# Side-chain replacements in an antibody Fv against a bacterial cold-shock protein

The starting design was an antibody Fv of 225 residues, modelled against a bacterial cold-shock protein. Every structure and binding effect described here came from computational prediction, not measurement.

Target sequence: MAKGTIKKLVGDRGFGFIQQEDGTDLFFHRSQVMGTDFDSLNEGQAVSYEKARDPRRNKENAEKVTPA

Starting design: VH: QITLKESGPTLVKPTQTLTLTCTFSGFSEDDDVIAFSWIRQPPGKALEWLASIWSDDEKIYNPSLKSRLTVTKDTSKNQVVLTMTNMDPVDTATYYCARETPYSIAYWGQGTLVTVSS VL: DIQMTQSPSSLSTSVGDRVTITCRASQDILSILAWYQQKPGKAPKLLIYDASRLKSGVASRFSGSGSGTDFTFTISSLQPEDVATYFCQQGYAAPFTFGQGTKLEIK

In silico complex, binder last:
């Protein structure tokens, strides 16, 4: 489990970005949010997550995004 | 307003290479999640995704057709180009240019029917 | 590849009736399923994304539900302009795949 901070939420389309500890951004979809609703997340909030391969392309995304 | 318009030949002979151009206008402010896709529909049949090109120029192809497909993008001309080699009559279909948002295809061009026949 | 199986393949019903179309994925796709409407000679139009979310500008009589492998599309009260073919599509994993479609007609 990695740790990061929610940088941006796009609530009307159900996704967001986590700023990772190395300063890079990682995409996540609402379906990957655990332990709370996506709509309950806030920008600046600390989260834990897993880096995973995006099955749509050759990039990583965040899975199992959980409030810290 | 986002618009997409396909252009290219409507009749291609077997073994020839098809080149289709999609001209687009109207950008989403969320460019980092934009992908353009090519999708085809043989007459009376299901839609088949062919390829996508993402805003960072990553290209993803349908594995069943990957050896025959090339997709490129020229943002200075607002164009996405599909090349499909070795055309065959079974490739006769309406070809659509489309714009993906995460996990769905929000905007479609009107499509262009390409007939592959001698 | 993830196969999408749609049913029924065709449906004939009356104005005002409730319409239900189902879509089954061959593996878990979370909630990453879209529904499209396609009229003859036209491109598909996105109606529902993320299984249940209505695209802006789409009439509220259209709805979707489901997660995992089983999904349902509903028209609460069929209107004459809803005559079309409806497709589901998974956007979870490449290659992105579509159902075969459901042709909807009015008696």
């Amino acid at each position: 489990m990695a740790k990061g901070t929610i940088k941006k939420l796009v609530g009307d389309r159900g996704f967001g970005f986590i700023q990772q500890e190395d300063g890079t951004d990682l995409f996540f979809h609402r379906s990957q949010v655990m332990g709370t609703d996506f709509d309950s997340l806030n920008e600046g909030q600390a989260v834990s997550y897993e880096k995973a391969r995006d099955p749509r392309r050759n990039k990583e995304n965040a899975e199992k995004v959980t409030p810290a | 307003q986002i618009t997409l318009k396909e252009s290219g030949p409507t009749l291609v002979k077997p073994t020839q290479t098809l080149t289709l151009t999609c001209t687009f206008s109207g950008f989403s402010e969320d460019d980092d999640v934009i992908a353009f896709s090519w999708i085809r529909q043989p007459p009376g049949k299901a839609l088949e995704w062919l390829a996508s090109i993402w805003s960072d120029d990553e290209k993803i192809y349908n594995p069943s057709l990957k050896s025959r497909l090339t997709v490129t993008k020229d943002t200075s001309k607002n164009q996405v180009v599909l090349t499909m080699t070795n055309m065959d009559p079974v490739d006769t279909a309406t070809y659509y240019c489309a714009r993906e948002t995460p996990y769905s295809i929000a905007y479609w061009g009107q499509g262009t029917l390409v007939t592959v026949s001698s | 590849d993830i196969q999408m199986t749609q049913s029924p393949s065709s449906l004939s019903t009356s104005v005002g009736d409730r319409v239900t179309i189902t879509c089954r994925a061959s593996q878990d796709i979370l909630s990453i399923l879209a529904w499209y409407q396609q009229k003859p000679g036209k491109a598909p139009k996105l109606l529902i994304y993320d299984a249940s979310r209505l695209k802006s500008g789409v009439a509220s009589r259209f709805s979707g539900s489901g997660s995992g492998t089983d999904f349902t599309f509903t028209i609460s009260s069929l209107q004459p302009e809803d005559v079309a073919t409806y497709f589901c599509q998974q956007g979870y994993a490449a290659p992105f795949t579509f159902g075969q479609g459901t042709k909807l007609e009015i008696k």

Residues are numbered sequentially along each chain. Heavy Val33, Pro102 and Tyr103 covered a patch on the target's strands formed by Phe15, Phe27 and His29. Heavy CDR-H2 met the basic target loop from Arg56 to Lys59, and light CDR-L3 lay against target Pro55 and Arg56. Light CDR-L1 and CDR-L2 reached target His29, Arg30 and Ser31.

## Design 1: heavy Trp54Glu / light Tyr92Pro

The variant heavy Trp54Glu / light Tyr92Pro was predicted to lower affinity sharply. Heavy Trp54 had rested against target Arg56 and Arg57, and light Tyr92 against target Pro55. With both aromatic side chains gone, the Fv could not be placed reliably, and either replacement might have been responsible. The start remained the running best.

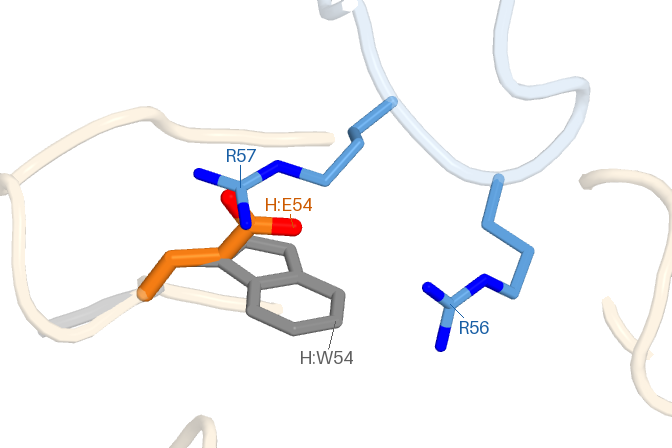
Heavy Trp54Glu is overlaid on the earlier pose, with the old side chain gray, the new one orange, and target Arg56 and Arg57 blue. Dashes in these pictures mark polar contacts in a single prediction; the text goes by what most predictions agree on, which may be fewer bonds.

## Design 2: light Ile32Arg/Ala94Lys

Swapping in light Ile32Arg/Ala94Lys left a much weaker predicted binder. Light Ile32 had grazed target His29 and Ser31, while light Ala94 shared a backbone hydrogen bond with target Pro55. No dependable pose emerged, plausibly because the added positive charges faced an already basic surface.

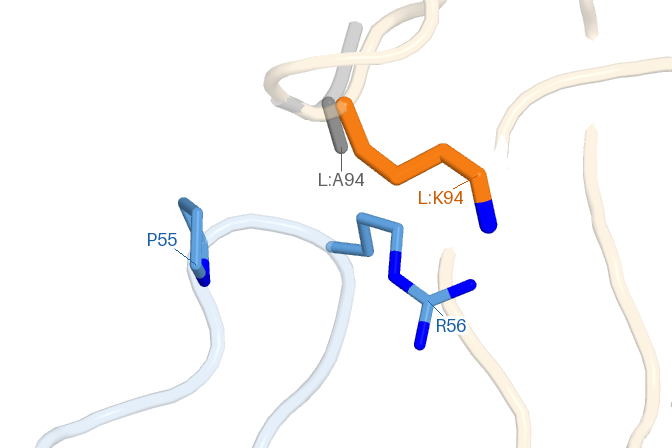
Light Ala94Lys is overlaid on the earlier pose beside target Pro55 and Arg56.

## Design 3: light Arg53Ser

With light Arg53Ser, the prediction was far worse binding. The CDR-L2 arginine had leaned against target Arg30 despite their like charges. Serine removed that repulsion, yet the complex became uncertain, suggesting that the long side chain's contact had outweighed its unfavorable charge.

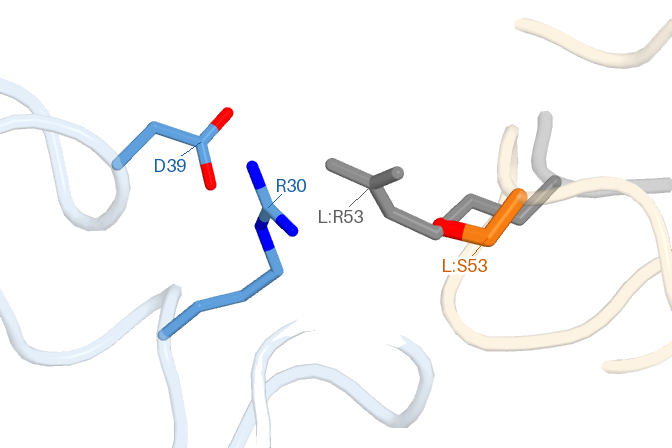
Light Arg53Ser is shown with target Arg30 and Asp39.

## Design 4: heavy Ala106Pro / light Arg53Tyr

For heavy Ala106Pro / light Arg53Tyr, computed binding improved relative to the running best. Light Tyr53 stayed against target Arg30 and hydrogen-bonded to it, and light Asp50 gained a salt bridge to the same arginine. A large neutral ring probably preserved contact without repulsion.

In CDR-H3, heavy Pro106 brushed target Arg13, whereas alanine had made no lasting contact. Neither replacement was tested alone, and both were carried forward.

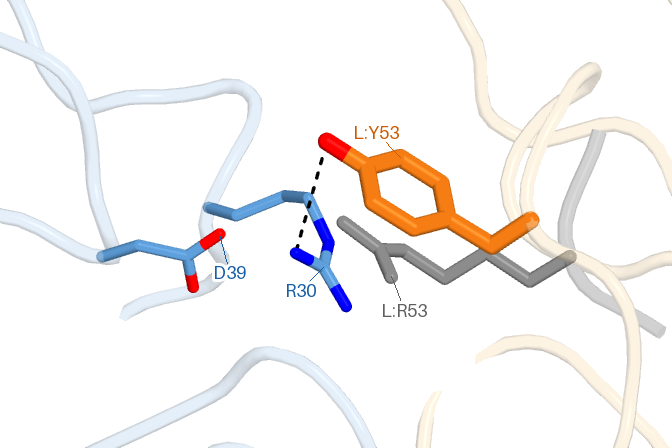
Light Arg53Tyr is shown with target Arg30 and Asp39.

## Design 5: light Gly91Leu/Tyr92Phe

The light Gly91Leu/Tyr92Phe variant was modelled as strongly affinity-lowering. In CDR-L3, Gly91 had just reached target Arg56, and Tyr92 had covered target Pro55. Leucine may have crowded the loop, or the tyrosine hydroxyl may have mattered, but there was no trustworthy structure to distinguish these possibilities.

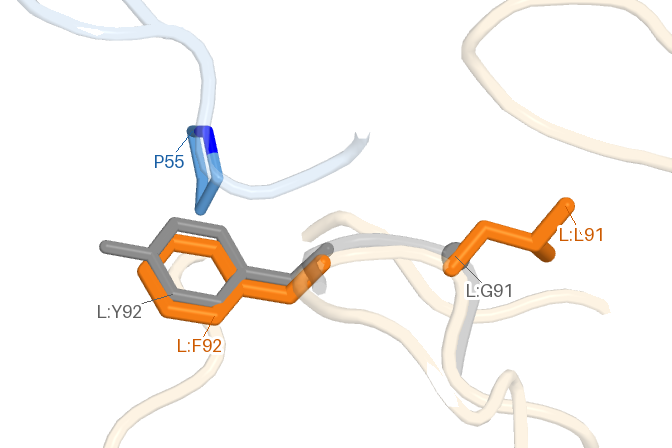
Light Gly91Leu/Tyr92Phe is overlaid on the earlier pose beside target Pro55.

## Design 6: light Tyr49Glu

Introducing light Tyr49Glu made the Fv a far weaker binder in the prediction. This framework tyrosine had hydrogen-bonded to the backbone of target Asp12. Glutamate is shorter, ordinarily cannot donate a hydrogen bond, and would bring negative charge toward the aspartate. Any of these could explain why no settled pose was found.

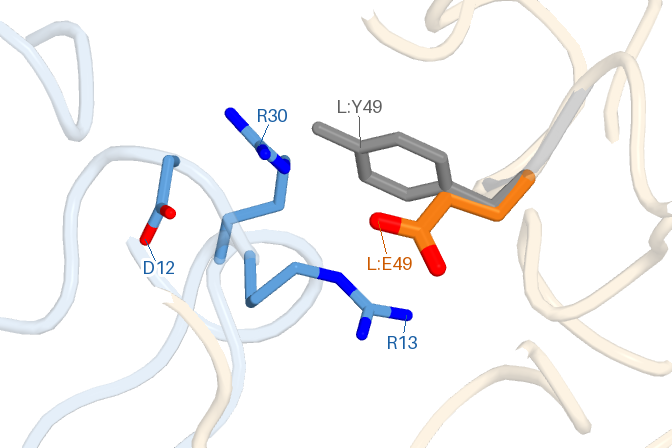
Light Tyr49Glu is overlaid on the earlier pose near target Asp12, Arg13 and Arg30.

## Design 7: heavy Asp56Gln

The heavy Asp56Gln variant was expected to bind much worse. The CDR-H2 aspartate had formed salt bridges with target Arg57 and Lys59, which neutral glutamine cannot do. The Fv's placement became unreliable, suggesting that this charge pairing helped anchor it.

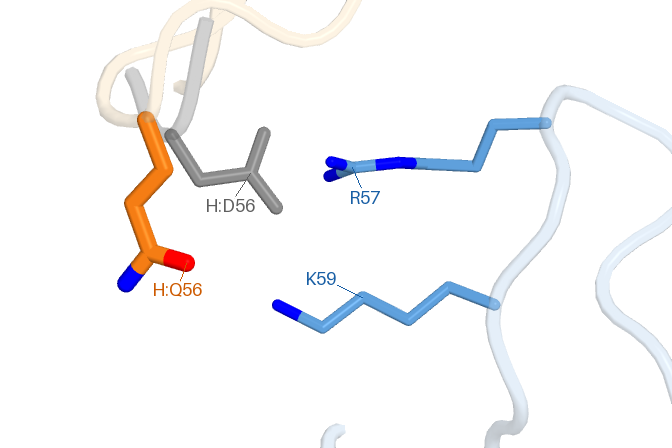
Heavy Asp56Gln is overlaid on the earlier pose near target Arg57 and Lys59.

## Design 8: heavy Glu58Trp / light Tyr92Lys

For heavy Glu58Trp / light Tyr92Lys, predicted binding weakened relative to the running best. Heavy Glu58 had formed a salt bridge with target Arg57 and hydrogen bonds with target Asn58. The Fv now sat differently, with heavy Trp58 against target Arg13, Gly14 and Arg30. Light position 92 left target Pro55, its lysine hydrogen-bonding to the backbone of target Leu9. These new contacts apparently did not make up for the old arrangement.

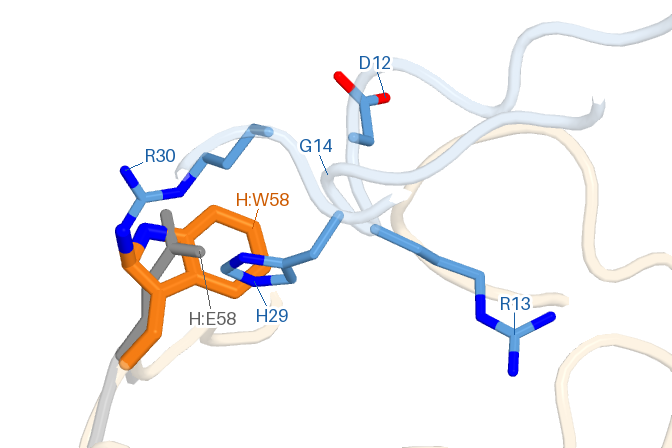
Heavy Glu58Trp is shown near target Asp12, Arg13, Gly14, His29 and Arg30, with the old binder overlaid on the new pose.

## Design 9: heavy Glu58Ile

Heavy Glu58Ile was computed to reduce affinity greatly. Isoleucine could reproduce neither glutamate's salt bridge to target Arg57 nor its hydrogen bonds to target Asn58, and no convincing complex resulted. Together with the tryptophan variant, this suggested a preference for an acidic side chain here.

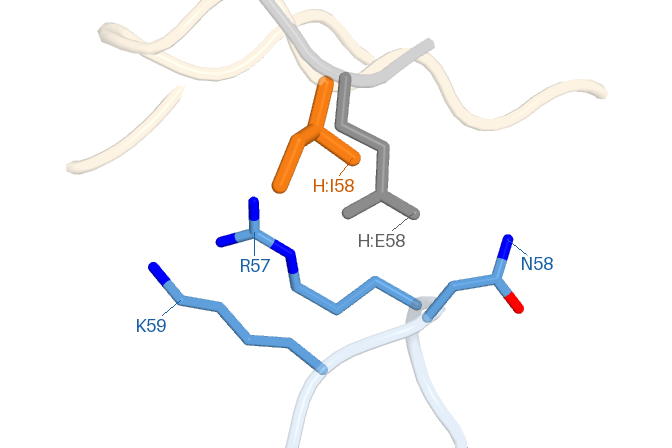
Heavy Glu58Ile is overlaid on the earlier pose near target Arg57, Asn58 and Lys59.

## Design 10: light Phe96Leu

Swapping in light Phe96Leu gave a much stronger predicted binder. Both side chains contacted target Arg56 from CDR-L3. With leucine, however, that arginine gained a salt bridge to heavy Glu100 and a hydrogen bond to the backbone of light Gly91, while light Ile32 settled against target Ser31. The smaller side chain probably gave the arginine room to reach its polar partners. This design became the running best.

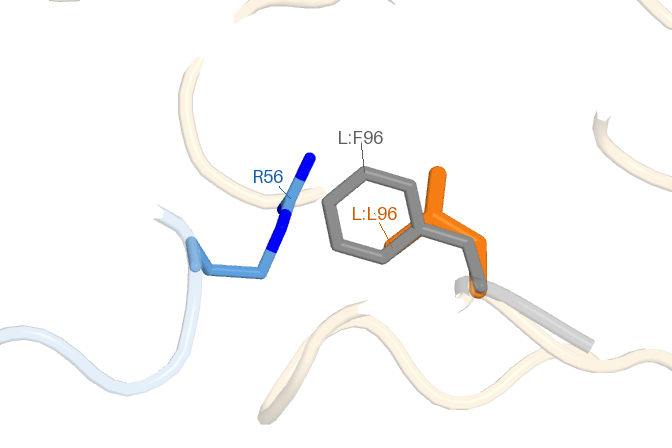
Light Phe96Leu is shown with target Arg56.

## Design 11: light Ile32Met/Tyr53Val

With light Ile32Met/Tyr53Val, the modelled Fv bound worse. Light Met32 only skimmed target His29 and Ser31, where isoleucine had sat closely, and light Val53 lost tyrosine's hold on target Arg30. The loosening extended further: light Leu30 left target Ser31, and light Gly91 and Leu96 lost their interactions with target Arg56. The two replacements' effects could not be separated.

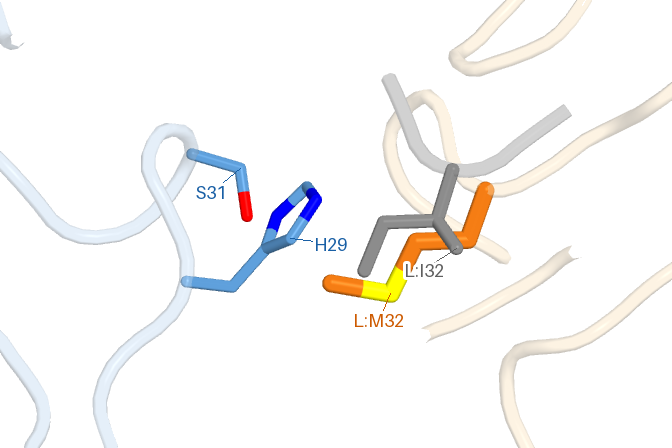
Light Ile32Met is shown with target His29 and Ser31.

## Design 12: heavy Glu100Asp

For heavy Glu100Asp, computed binding fell below that of the running best. The CDR-H3 salt bridge to target Arg56 disappeared, as did the light Gly91 bond to that arginine and the light Ile32 contact with target Ser31. Aspartate keeps the charge but is one methylene shorter, so reach appeared to matter.

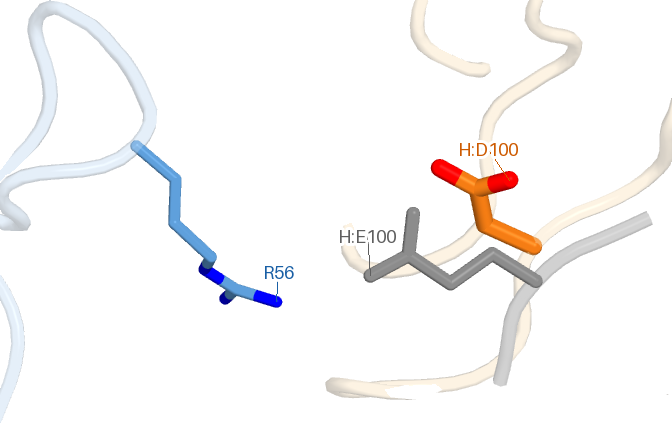
Heavy Glu100Asp is shown with target Arg56.

## Design 13: heavy Asp32Lys/Glu100Gln

The heavy Asp32Lys/Glu100Gln variant was predicted to be severely affinity-lowering. Heavy Asp32, in CDR-H1, had lain against target Phe15 and Phe17, and heavy Glu100 had paired with target Arg56. Neither new residue kept a consistent contact. The backbone of heavy Pro102 gained a hydrogen bond to that arginine, but heavy Trp54 and light Gly91 lost their interactions with it. Removing acids near a basic loop was a likely cost.

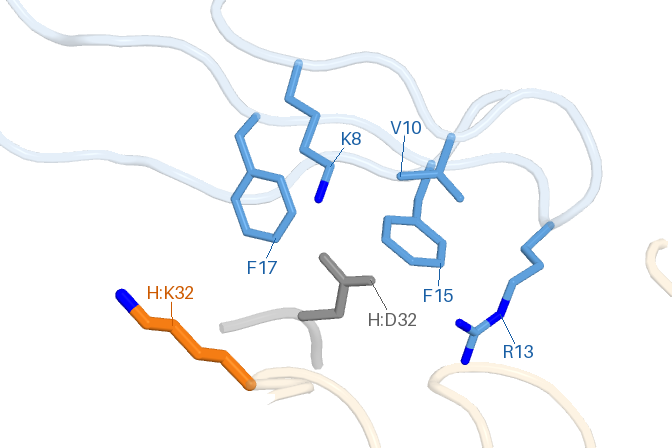
Heavy Asp32Lys is shown with target Lys8, Val10, Arg13, Phe15 and Phe17.

## Design 14: heavy Ser55Gly/Ile60Leu

Introducing heavy Ser55Gly/Ile60Leu produced a stronger predicted binder. Heavy position 55 had no stable target contact before or after, and heavy Leu60 met target Arg57 as isoleucine had, so the direct contacts did not explain the gain.

Elsewhere, heavy Ser52 and Tyr103 gained hydrogen bonds to target Arg56 and Asp54, respectively. Heavy Glu58 came to rest against target Arg57 but lost its bond to the target Asn58 side chain, and light Gly91 and Ala94 gave up interactions with target Arg56. CDR-H2 may have shifted subtly. Both replacements were carried forward.

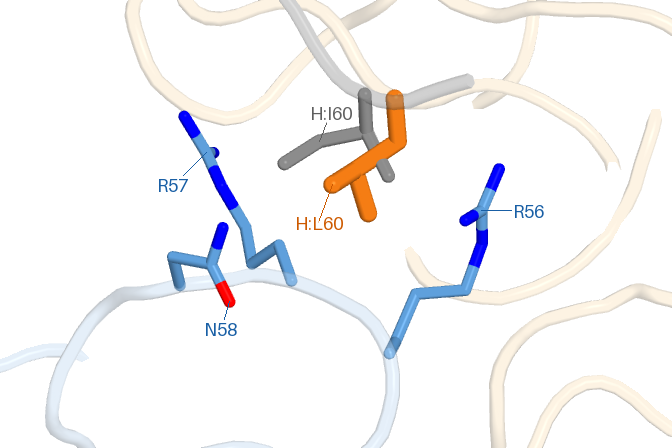
Heavy Ile60Leu is shown with target Arg56, Arg57 and Asn58.

## Design 15: heavy Glu100Tyr/Pro102Trp

With heavy Glu100Tyr/Pro102Trp, binding was expected to be far worse. Heavy Glu100 had supplied the salt bridge to target Arg56, and heavy Pro102 had fitted against target Phe15 and Phe27. The variant had no well-defined pose, perhaps through lost charge, excess bulk in CDR-H3, or both.

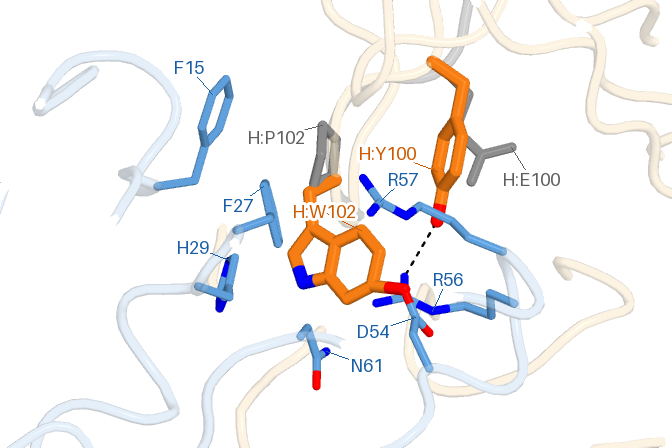
Heavy Glu100Tyr/Pro102Trp is shown with target residues including Phe15, Phe27 and Arg56.

## Design 16: heavy Leu60Tyr / light Ala94Ser

For heavy Leu60Tyr / light Ala94Ser, modelled binding weakened relative to the running best. Heavy position 60 moved from target Arg57 to Asn58. Light Ser94 kept the backbone bond to target Pro55 and added hydrogen bonds to target Arg56. Although heavy Tyr103 now touched target Arg57, that arginine lost its heavy Asp56 salt bridge, its bond to the heavy Asp32 backbone and its close fit with heavy Glu58. Those losses seemed to outweigh the gains.

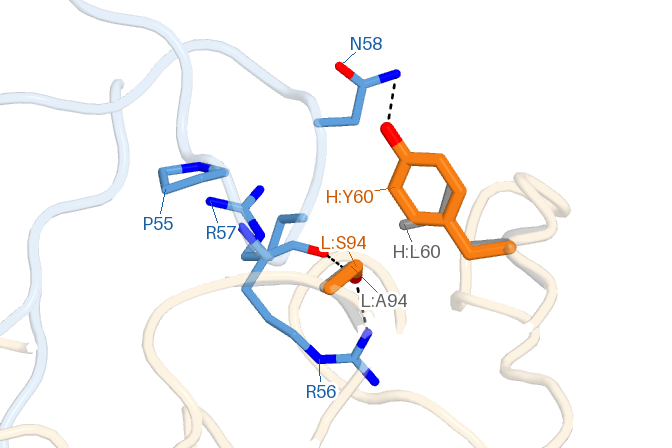
Heavy Leu60Tyr and light Ala94Ser are shown with target Pro55, Arg56, Arg57 and Asn58.

## Design 17: heavy Leu60Trp/Glu100Tyr

Heavy Leu60Trp/Glu100Tyr was computed to lower affinity steeply. Large aromatics replaced the leucine beside target Arg57 and the acid paired with target Arg56, leaving the Fv's position in doubt. Crowding and lost charge were both plausible causes.

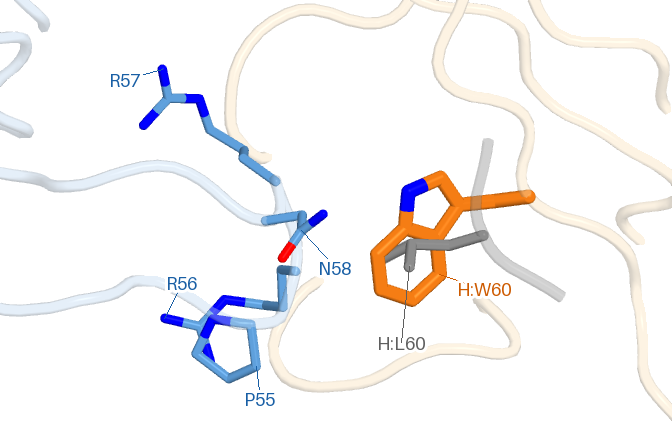
Heavy Leu60Trp is shown with target Pro55, Arg56, Arg57 and Asn58.

## Design 18: heavy Ser37Lys / light Tyr53Val

Swapping in heavy Ser37Lys / light Tyr53Val left a far weaker predicted binder. Heavy Ser37 had lightly touched target Arg56, whereas lysine found no regular partner and may have repelled it. Light Val53 only grazed target Arg30, without tyrosine's hydrogen bond. Despite some new contacts, heavy Ser52 and Trp54 lost their hold on target Arg56, and heavy Tyr103 its bond to target Asp54.

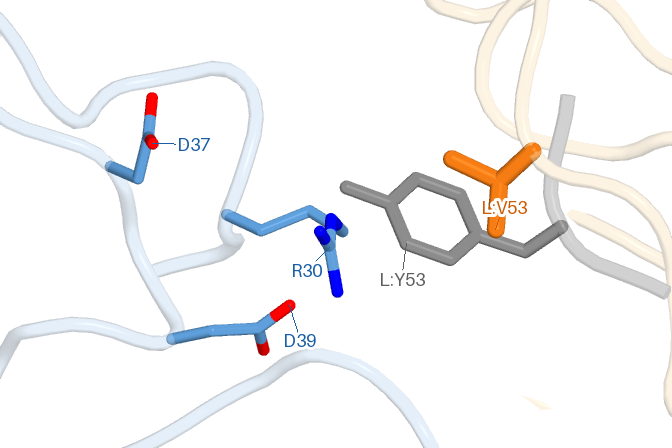
Light Tyr53Val is shown with target Arg30, Asp37 and Asp39.

## The overall best design

Design 14 ranked highest, far above the start, with a confidently predicted interface. It carried heavy Ser55Gly/Ile60Leu/Ala106Pro and light Arg53Tyr/Phe96Leu.

Final design: VH: QITLKESGPTLVKPTQTLTLTCTFSGFSEDDDVIAFSWIRQPPGKALEWLASIWGDDEKLYNPSLKSRLTVTKDTSKNQVVLTMTNMDPVDTATYYCARETPYSIPYWGQGTLVTVSS VL: DIQMTQSPSSLSTSVGDRVTITCRASQDILSILAWYQQKPGKAPKLLIYDASYLKSGVASRFSGSGSGTDFTFTISSLQPEDVATYFCQQGYAAPLTFGQGTKLEIK

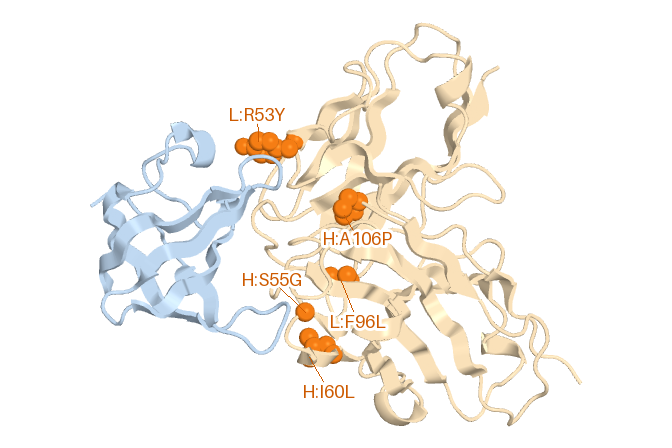
The final complex is shown with the target pale blue, the binder pale orange, and side chains that differ from the start as orange spheres.

## What this target wants from a binder

The predictions favored acids facing the target's basic loop: heavy Asp56 and Glu58 around target Arg57 to Lys59, and glutamate's full reach at heavy position 100 for target Arg56. Beside these arginines they favored leucine at light position 96, the only gain traced to a single replacement, and an aliphatic residue at heavy position 60, best as leucine alongside heavy Gly55.

Near target Arg30, the preferred design had a large, neutral, hydrogen-bonding tyrosine at light position 53, supported by light Asp50, while light Tyr49 held the backbone of target Asp12. It also retained heavy Val33, Pro102 and Tyr103 over the aromatic patch, heavy Trp54 against the loop arginines, and light Tyr92 to Ala94 along target Pro55, though none of those was tested alone.

The predictions disfavored removing or shortening the acids and placing small residues at light position 53. On the less certain evidence of paired replacements, they also disfavored adding positive charge or bulk around the basic loop.